# Substitutions in an antibody Fv against a DUF7683 domain-containing protein

The target was a DUF7683 domain-containing protein from Vibrionaceae.

Target sequence: MKVVVEAFDKESELLVFEIEIEKLHLDKIKQIAGLTEDDMNFLLSGAGGFDLSADQVKEIEMATSKAIYRLDCDFQLGTGA

Starting Fv, numbered sequentially along each chain: VH: QVQLQESGPGLVKPSETLSLTCTVSGFSVSDFNLHWVRQAPGKGLEWLGVITKHGIAYYNTPFTSRLTISVDTSKNQFSLKLSSVTAADTAVYYCARLHRTSLNHWGQGTLVTVSS VL: EIVLTQSPDFQSVTPKEKVTITCRASQSVSKNLHWYQQKPDQSPKLLIKHVSELMSGIPSRFSGSGSGTDFTLTINSLEAEDAATYYCQQYGNVIATFGQGTKLEIK

Predicted structure:
């Protein structure tokens, strides 16, 4: 499993795309998302994720140099295959 | 539209295996974490377990030896098997889908009675 | 296991009253606390996620607050259709738990 930012269509709730977060960025992403160590353990279990605000997504874009944010999507920090 | 529907026998004999299927539409079972919750008559909600979109199952502690949750992607279904049932397992069984962080879509529920 | 204890178990209420339901967790769940409404013979319905985030279509008379171990669901100006059982639920680890429920009836 890998840590991803998941983008869900606001109307259908279906996954539109996901962006992998490389391991070197995980500490910064933990800080941006405000996650405790227990939260990280839950995330890495694959059992759930954490909603991200538009501002948090934009901070992740800056930290990772990846284009992520879209107005028609909701975002979650989650796990992918 | 997202829909979940439980199906299976309404009556199961003690010591046998309770087997239920949740048929879903509007999404693929492989894309979401899928939960089972039950409610004994007149009682509160009891979380049973989840199968993640990664194929990993987590079970509530009292059920770890008796409960199996599985997915059939070809039929777009997921299922519950609970072995060695007793009258205490009589309940309405719900399937539910996690979206983002919470269970926002539920099936209608199906009553299973464990009786001789 | 994280145990959620709701208070009260039951309350008979008059329309237009303010109703407060509490949920106490045996250990911190941070903000991973959600509220569900269940009417007789119906499936549970998600009202509020992450303590205070109202789901789409839920009336603004519902609100939530709290953090850590102590959480509150508030109904400002109760309406007759709010007669139901309310459950808190935590999902901050791989094993979710529900509170025992709070039943509201109309006087």
């Amino acid at each position: 499993m890998k840590v991803v930012v998941e983008a869900f269509d606001k109307e259908s709730e279906l996954l539109v795309f996901e962006i992998e977060i490389e391991k070197l960025h995980l500490d910064k992403i933990k800080q941006i998302a405000g996650l405790t160590e227990d939260d990280m353990n839950f995330l890495l279990s694959g059992a759930g994720g954490f909603d991200l605000s538009a501002d948090q997504v934009k901070e992740i874009e800056m930290a990772t140099s990846k284009a992520i944010y879209r107005l028609d999507c909701d975002f979650q920090l989650g796990t992918g295959a | 539209q997202v829909q979940l529907q439980e199906s299976g026998p309404g009556l199961v004999k003690p010591s046998e295996t309770l087997s239920l299927t949740c048929t879903v539409s509007g999404f693929s079972v492989s894309d979401f974490n899928l939960h089972w919750v039950r409610q004994a008559p007149g009682k509160g909600l009891e979380w049973l377990g989840v199968i993640t979109k990664h194929g990993i199952a987590y079970y509530n502690t009292p059920f770890t030896s008796r409960l199996t949750i599985s997915v059939d992607t070809s039929k777009n279904q997921f299922s519950l098997k609970l072995s060695s049932v007793t009258a205490a397992d009589t309940a309405v069984y719900y399937c539910a889908r996690l979206h983002r962080t919470s269970l926002n879509h539920w099936g209608q529920g199906t009553l299973v009675t464990v009786s001789s | 296991e994280i145990v959620l204890t709701q208070s009260p178990d039951f309350q008979s209420v008059t329309p237009k009253e303010k109703v407060t339901i509490t949920c106490r967790a045996s250990q911190s769940v941070s903000k991973n606390l959600h509220w569900y409404q269940q009417k007789p013979d119906q499936s549970p319905k998600l009202l509020i996620k992450h303590v205070s985030e109202l789901m789409s279509g839920i009336p603004s008379r519902f609100s939530g607050s709290g953090s850590g171990t102590d959480f509150t669901l508030t109904i400002n100006s109760l309406e007759a259709e709010d007669a139901a059982t309310y459950y808190c639920q935590q999902y901050g680890n791989v094993i979710a738990t529900f509170g025992q429920g709070t039943k509201l009836e109309i006087k």

All structures and binding effects described here were computed, not measured.

## Mutant 1: heavy histidine 54 to tyrosine, heavy arginine 97 to phenylalanine

Heavy His54, in CDR-H2, lay against target Met1, Thr79 and Gly80 and hydrogen-bonded to Thr79. Heavy Arg97, in CDR-H3, formed a salt bridge with target Glu13.

Predicted binding was much weaker, so the starting design remained the current lead. Tyr54 kept the histidine's contacts and also reached target Gly46 and Ala81. However, Phe97 made no stable contact, and heavy Arg100 lost its salt bridge to target Asp51. The lost charge pairs may have outweighed the added packing, though neither substitution was tested alone.

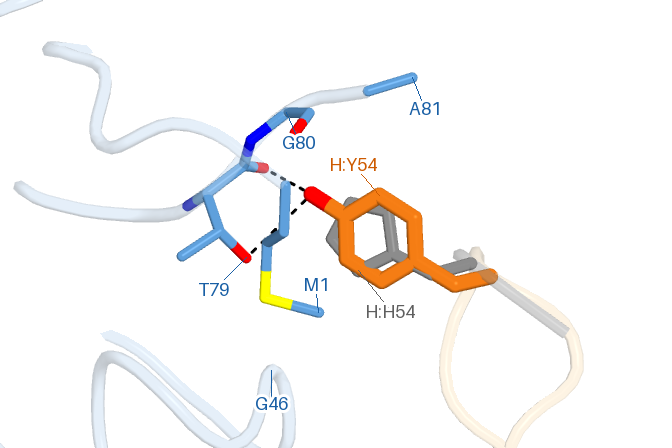
Heavy histidine 54 to tyrosine near target Met1, Thr79 and Gly80, with the old side chain gray, the new one orange and target residues blue. The close-ups each come from a single predicted structure, whose polar contacts are dashed; some don't hold up in repeat predictions, and the text doesn't count them.

## Mutant 2: heavy histidine 99 to tyrosine

Heavy His99, in CDR-H3, rested on target Phe8 and Glu13.

The mutant was predicted to bind more tightly and became the current lead. Tyr99 had the same partners, so its larger ring probably fitted the existing site better.

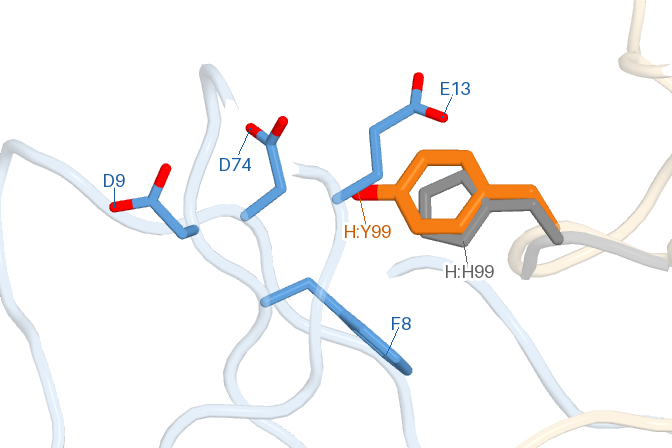
Heavy histidine 99 to tyrosine beside target Phe8, Asp9, Glu13 and Asp74.

## Mutant 3: heavy phenylalanine 27 to arginine, light tyrosine 91 to valine

Heavy Phe27, in CDR-H1, only grazed target Leu14. Light Tyr91, in CDR-L3, lay against target Phe42 and hydrogen-bonded to the backbone of target Ala47.

By the model, this mutant was far less likely to bind, and it was dropped. It could not be placed reliably on the target, so no contacts explained the result. Removing either aromatic ring might have unsettled a binding loop.

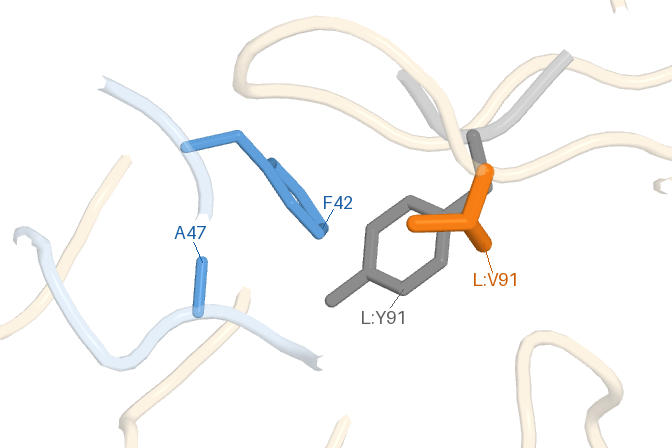
Light tyrosine 91 to valine, with target Phe42 and Ala47.

## Mutant 4: heavy phenylalanine 32 to threonine, light valine 94 to tyrosine

Heavy Phe32, in CDR-H1, packed against target Phe8 and Leu14, while light Val94, in CDR-L3, touched target Ala47.

The pair was expected to reduce affinity and was not kept. Neither new residue held a steady contact. Salt bridges from heavy Arg97 and light Lys49 also disappeared, despite new hydrogen bonds nearby. Threonine was perhaps too small for its hydrophobic patch, or tyrosine too large for the valine's place.

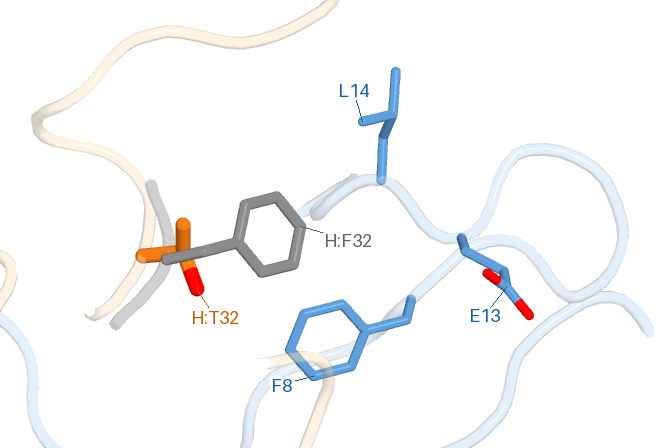
Heavy phenylalanine 32 to threonine near target Phe8, Glu13 and Leu14.

## Mutant 5: heavy tyrosine 99 to valine, heavy histidine 105 to tyrosine

Within CDR-H3, heavy Tyr99 covered target Phe8 and Glu13, and heavy His105 just reached the same glutamate.

Predicted binding was weaker, and the current lead stood. Tyr105 hydrogen-bonded to target Glu13, but Val99 fell out of contact and heavy Arg97 lost its salt bridge. The missing ring at position 99 was a plausible cause, though this pair could not establish it.

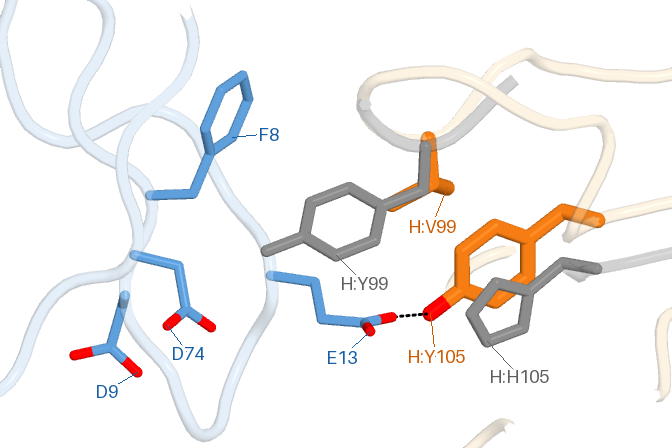
Heavy tyrosine 99 to valine and heavy histidine 105 to tyrosine, with target Phe8 and Glu13.

## Mutant 6: heavy phenylalanine 32 to tyrosine, heavy arginine 100 to asparagine

Heavy Phe32 touched target Phe8 and Leu14. Heavy Arg100, in CDR-H3, lay along target Phe8 and Gln76 and formed salt bridges with target Asp51 and Asp74.

Predicted binding was about the same, and the current lead was retained. Tyr32 stayed on target Phe8 and hydrogen-bonded to the backbone of target Leu15, while Asn100 hydrogen-bonded to target Glu6 and Gln76. These neutral polar bonds may have offset the lost salt bridges.

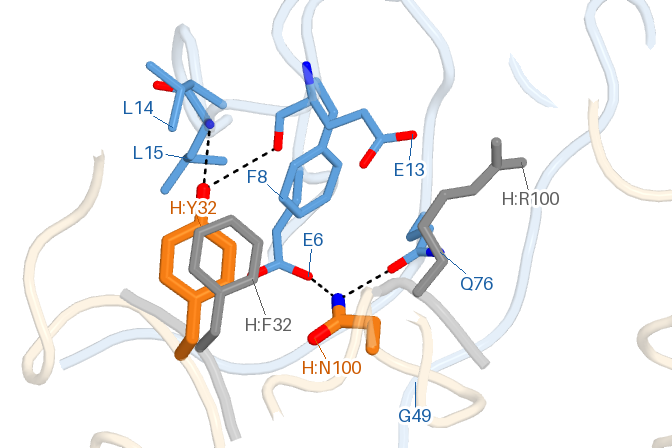
Heavy arginine 100 to asparagine and heavy phenylalanine 32 to tyrosine among target Glu6, Phe8, Leu15 and Gln76.

## Mutant 7: heavy arginine 100 to isoleucine, light asparagine 93 to phenylalanine

Heavy Arg100 paired with target Asp51 and Asp74, and light Asn93, in CDR-L3, brushed target Phe42.

This mutant was predicted to bind much more weakly and was discarded. Ile100 touched only target Gln76, and Phe93 found no lasting partner, although heavy Tyr99 gained a hydrogen bond to target Asp74. Unlike asparagine, isoleucine offered no side-chain hydrogen bonds in exchange for the salt bridges, which probably suited this acidic patch poorly. Phe93 may also have contributed.

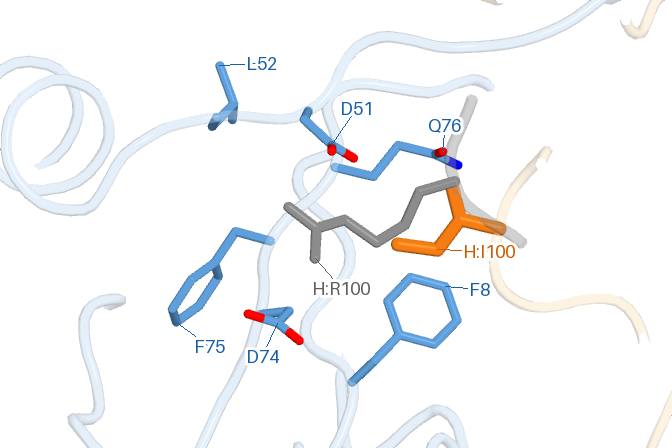
Heavy arginine 100 to isoleucine near target Phe8, Asp51, Asp74 and Gln76.

## Mutant 8: heavy alanine 57 to threonine, light glycine 92 to tyrosine

Heavy Ala57, in CDR-H2, had no stable target contact. Light Gly92, in CDR-L3, scarcely met target Phe42.

Predicted binding was stronger, and both substitutions entered the current lead. Tyr92 lay against target Asp38 and hydrogen-bonded to it. Thr57 stayed out of contact, but neighbouring heavy Ile56 now touched target Met1. The gain could have come from reaching the target's helix, from a shift in CDR-H2, or from both.

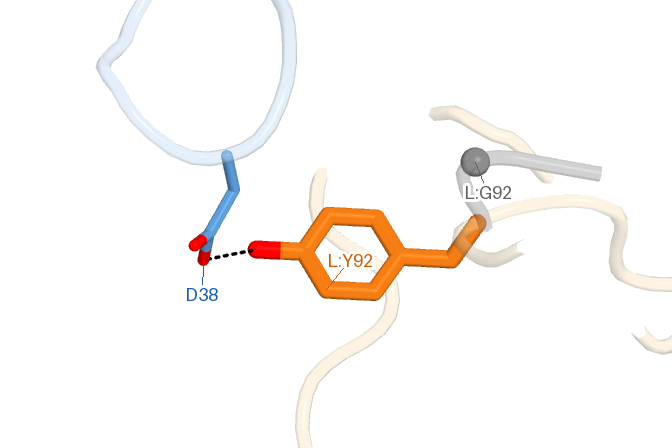
Light glycine 92 to tyrosine beside target Asp38.

## Mutant 9: heavy threonine 101 to serine, light asparagine 93 to threonine

Heavy Thr101, in CDR-H3, made glancing contact with target Gly49, Phe50, Asp51 and Gln76. Light Asn93 skimmed target Phe42.

The substitutions were expected to enhance affinity, and both were carried forward. Ser101 hydrogen-bonded to the backbone of target Gly49. Thr93 remained marginal, but adjacent light Val94 settled onto target Phe42. Losing a methyl group may have let the hydroxyl at 101 approach the backbone, though the light-chain change could also have helped.

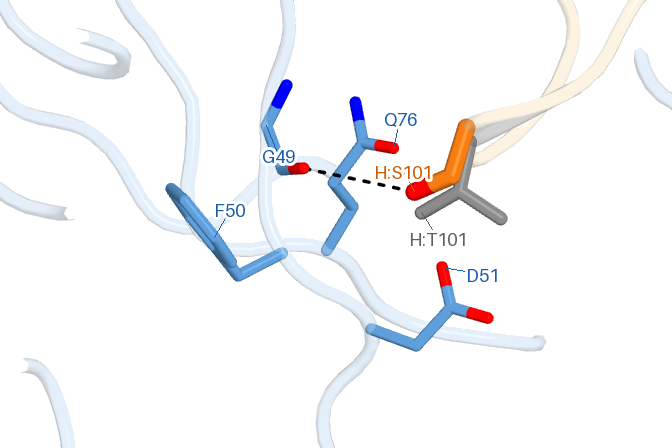
Heavy threonine 101 to serine, with target Gly49, Phe50, Asp51 and Gln76.

## Mutant 10: light tyrosine 91 to tryptophan

Light Tyr91 packed against target Phe42 and Ala47 and hydrogen-bonded to the latter's backbone.

The model made this mutant less likely to bind, and it was set aside. Trp91 kept target Phe42 but lost both packing and hydrogen bonding with Ala47. The bulkier ring probably fitted less well against this target loop.

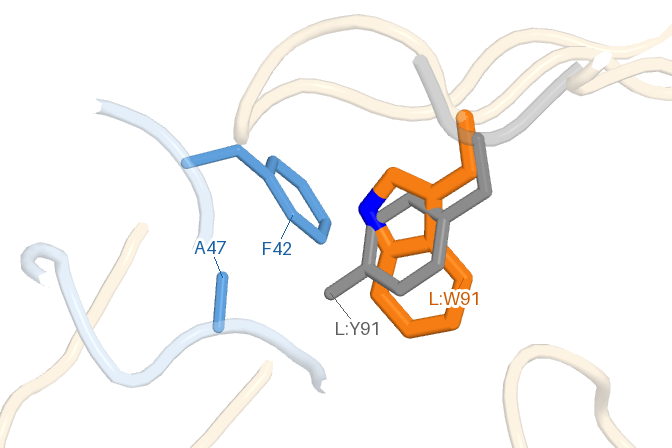
Light tyrosine 91 to tryptophan beside target Phe42 and Ala47.

## Mutant 11: heavy histidine 105 to arginine, light tyrosine 91 to leucine

In the current lead, heavy His105 hydrogen-bonded to target Glu13, and light Tyr91 engaged target Phe42 and Ala47.

Expected affinity hardly changed, and neither substitution was adopted. Arg105 formed a salt bridge with target Glu13, whereas Leu91 only grazed target Phe42. Light Tyr92 moved from target Asp38 to Asp39. The new charge pair may have balanced a loss at 91, or leucine may simply have been tolerated.

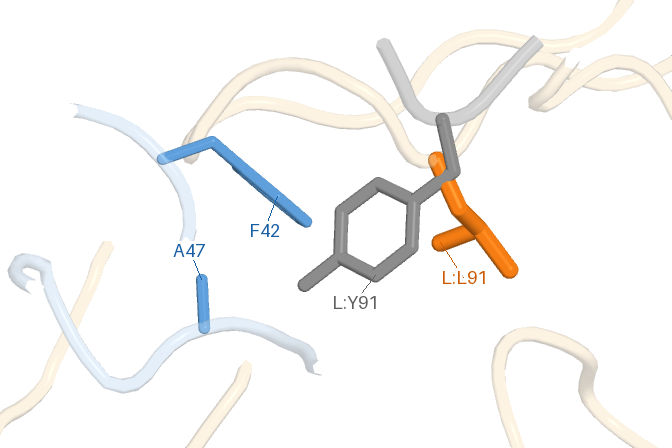
Light tyrosine 91 to leucine near target Phe42 and Ala47.

## Mutant 12: heavy tyrosine 99 to alanine

The ring of heavy Tyr99 rested on target Phe8 and Glu13.

Predicted binding was far weaker, so tyrosine stayed. Ala99 reached neither residue. Heavy Ser101 also lost its hydrogen bond, and heavy Lys53 its salt bridge to target Glu18. This single substitution suggested that the ring both supplied packing and steadied other contacts, consistent with the histidine and valine results.

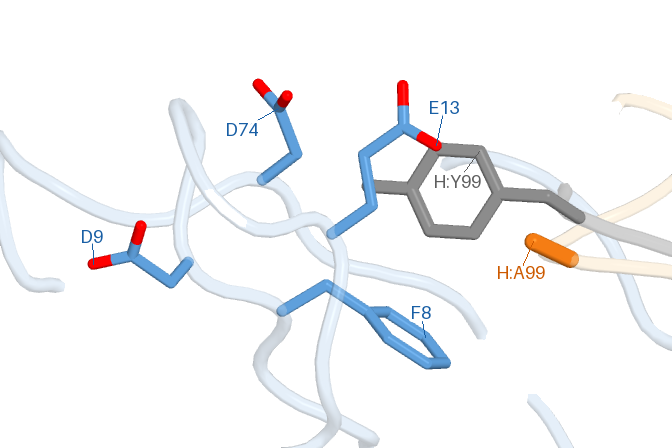
Heavy tyrosine 99 to alanine, with target Phe8, Asp9, Glu13 and Asp74.

## Mutant 13: heavy aspartate 31 to glycine

Heavy Asp31, in CDR-H1, made only slight contact with target Leu15.

The mutant was predicted to bind about as tightly as the current lead, which was kept. Gly31 had no steady partner, heavy Phe32 shifted from target Phe8 to Leu14, and heavy Lys53 and His54 lost some polar contacts. The aspartate apparently contributed little overall.

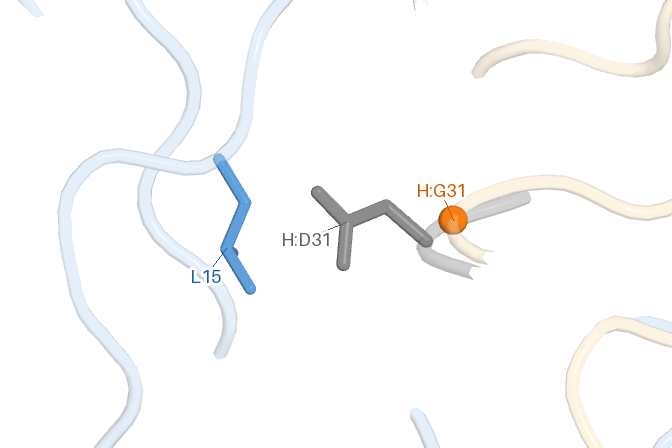
Heavy aspartate 31 to glycine beside target Leu15.

## Mutant 14: light lysine 49 to serine, light threonine 93 to tyrosine

Light Lys49, a framework residue, formed a salt bridge with target Asp51. Light Thr93 lay at the edge of target Phe42.

The pair was expected to reduce affinity greatly and was rejected. Ser49 lost contact with the target, Tyr93 remained peripheral, and light Tyr92 switched from target Asp38 to Asp39. Removing the lysine was probably costly because acidic light Glu53 also sat near target Asp51, although bulk at 93 could not be excluded as a cause.

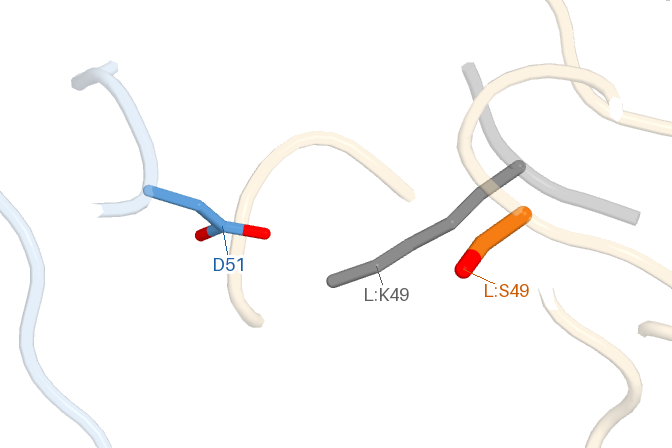
Light lysine 49 to serine near target Asp51.

## Mutant 15: heavy serine 101 to isoleucine, light tyrosine 91 to tryptophan

Heavy Ser101 and light Tyr91 hydrogen-bonded to the target backbone at Gly49 and Ala47, respectively. The tyrosine also packed against target Phe42 and Ala47.

Binding was much less likely, by the model, and the current lead was unchanged. Ile101 made only faint contacts and Trp91 kept the packing, but neither retained its hydrogen bond. Heavy Lys53 and His54 lost polar contacts too. Since tryptophan alone had cost less, isoleucine probably added a penalty by placing a branched nonpolar group against polar backbone.

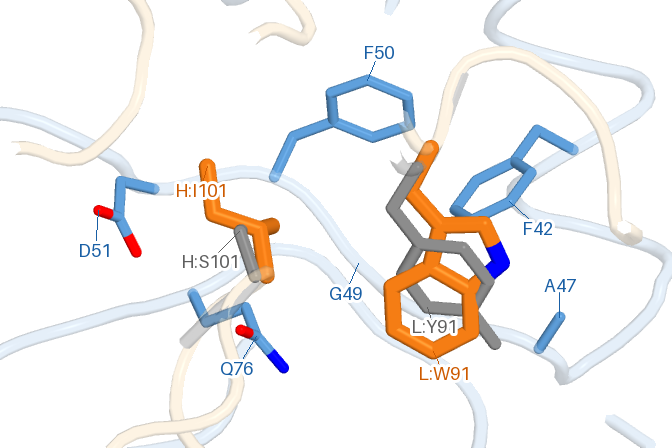
Heavy serine 101 to isoleucine and light tyrosine 91 to tryptophan among target Phe42, Ala47, Gly49 and Asp51.

## Mutant 16: light tyrosine 92 to phenylalanine

Light Tyr92 hydrogen-bonded to target Asp38.

Predicted binding was essentially unchanged, and tyrosine was retained. Phe92 leaned on target Asp38 without a hydrogen bond, and light Val94 slipped off target Phe42. The hydroxyl therefore seemed dispensable when a ring remained.

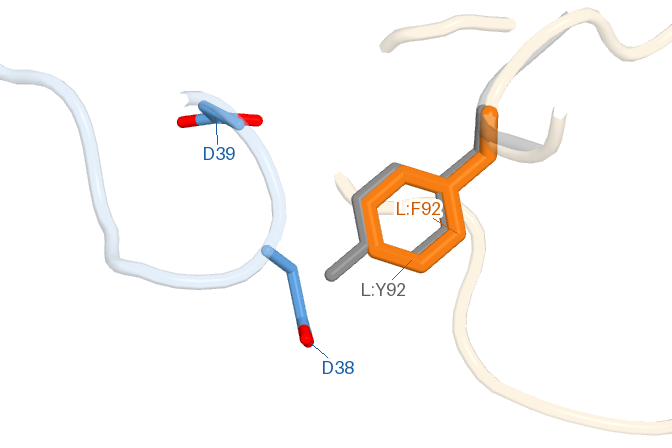
Light tyrosine 92 to phenylalanine beside target Asp38 and Asp39.

## The final design

Mutant 9 was the best overall, with predicted binding far stronger than at the start and a confidently modelled interface. Its heavy chain carried alanine 57 to threonine, histidine 99 to tyrosine and threonine 101 to serine. Its light chain carried glycine 92 to tyrosine and asparagine 93 to threonine.

Final sequence: VH: QVQLQESGPGLVKPSETLSLTCTVSGFSVSDFNLHWVRQAPGKGLEWLGVITKHGITYYNTPFTSRLTISVDTSKNQFSLKLSSVTAADTAVYYCARLYRSSLNHWGQGTLVTVSS VL: EIVLTQSPDFQSVTPKEKVTITCRASQSVSKNLHWYQQKPDQSPKLLIKHVSELMSGIPSRFSGSGSGTDFTLTINSLEAEDAATYYCQQYYTVIATFGQGTKLEIK

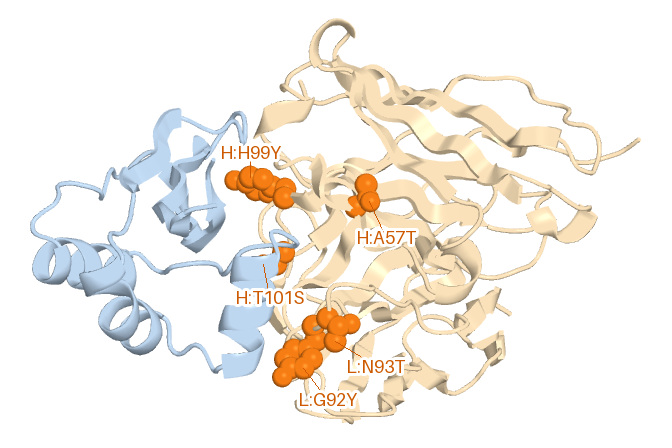
The final complex, with the target pale blue, the binder pale orange and side chains that differ from the start as orange spheres.

## What this target wanted from a binder

In CDR-H3, the predictions favored tyrosine at heavy 99 against target Phe8, and a small hydroxyl side chain at heavy 101 beside the target's Gly49 backbone. They also favored rings at heavy 32 and light 92, and tyrosine over tryptophan at light 91. The preferences at heavy 32, heavy 101 and light 92 rested partly or wholly on paired substitutions.

The target's acidic residues were best matched by positive or polar partners: heavy Arg97 for target Glu13, light Lys49 for target Asp51, and heavy Arg100 for target Asp51 and Asp74, though asparagine at 100 was tolerated in one pairing. Heavy Asn33, Lys53, His54 and Tyr58 supplied further hydrogen bonds to the target backbone, but their individual value was untested.

The predictions argued against small side chains at heavy 99 and tryptophan at light 91. Less certainly, they disfavored nonpolar residues at heavy 97, 100 and 101, loss of the charge at light 49, and large rings at light 93 or 94.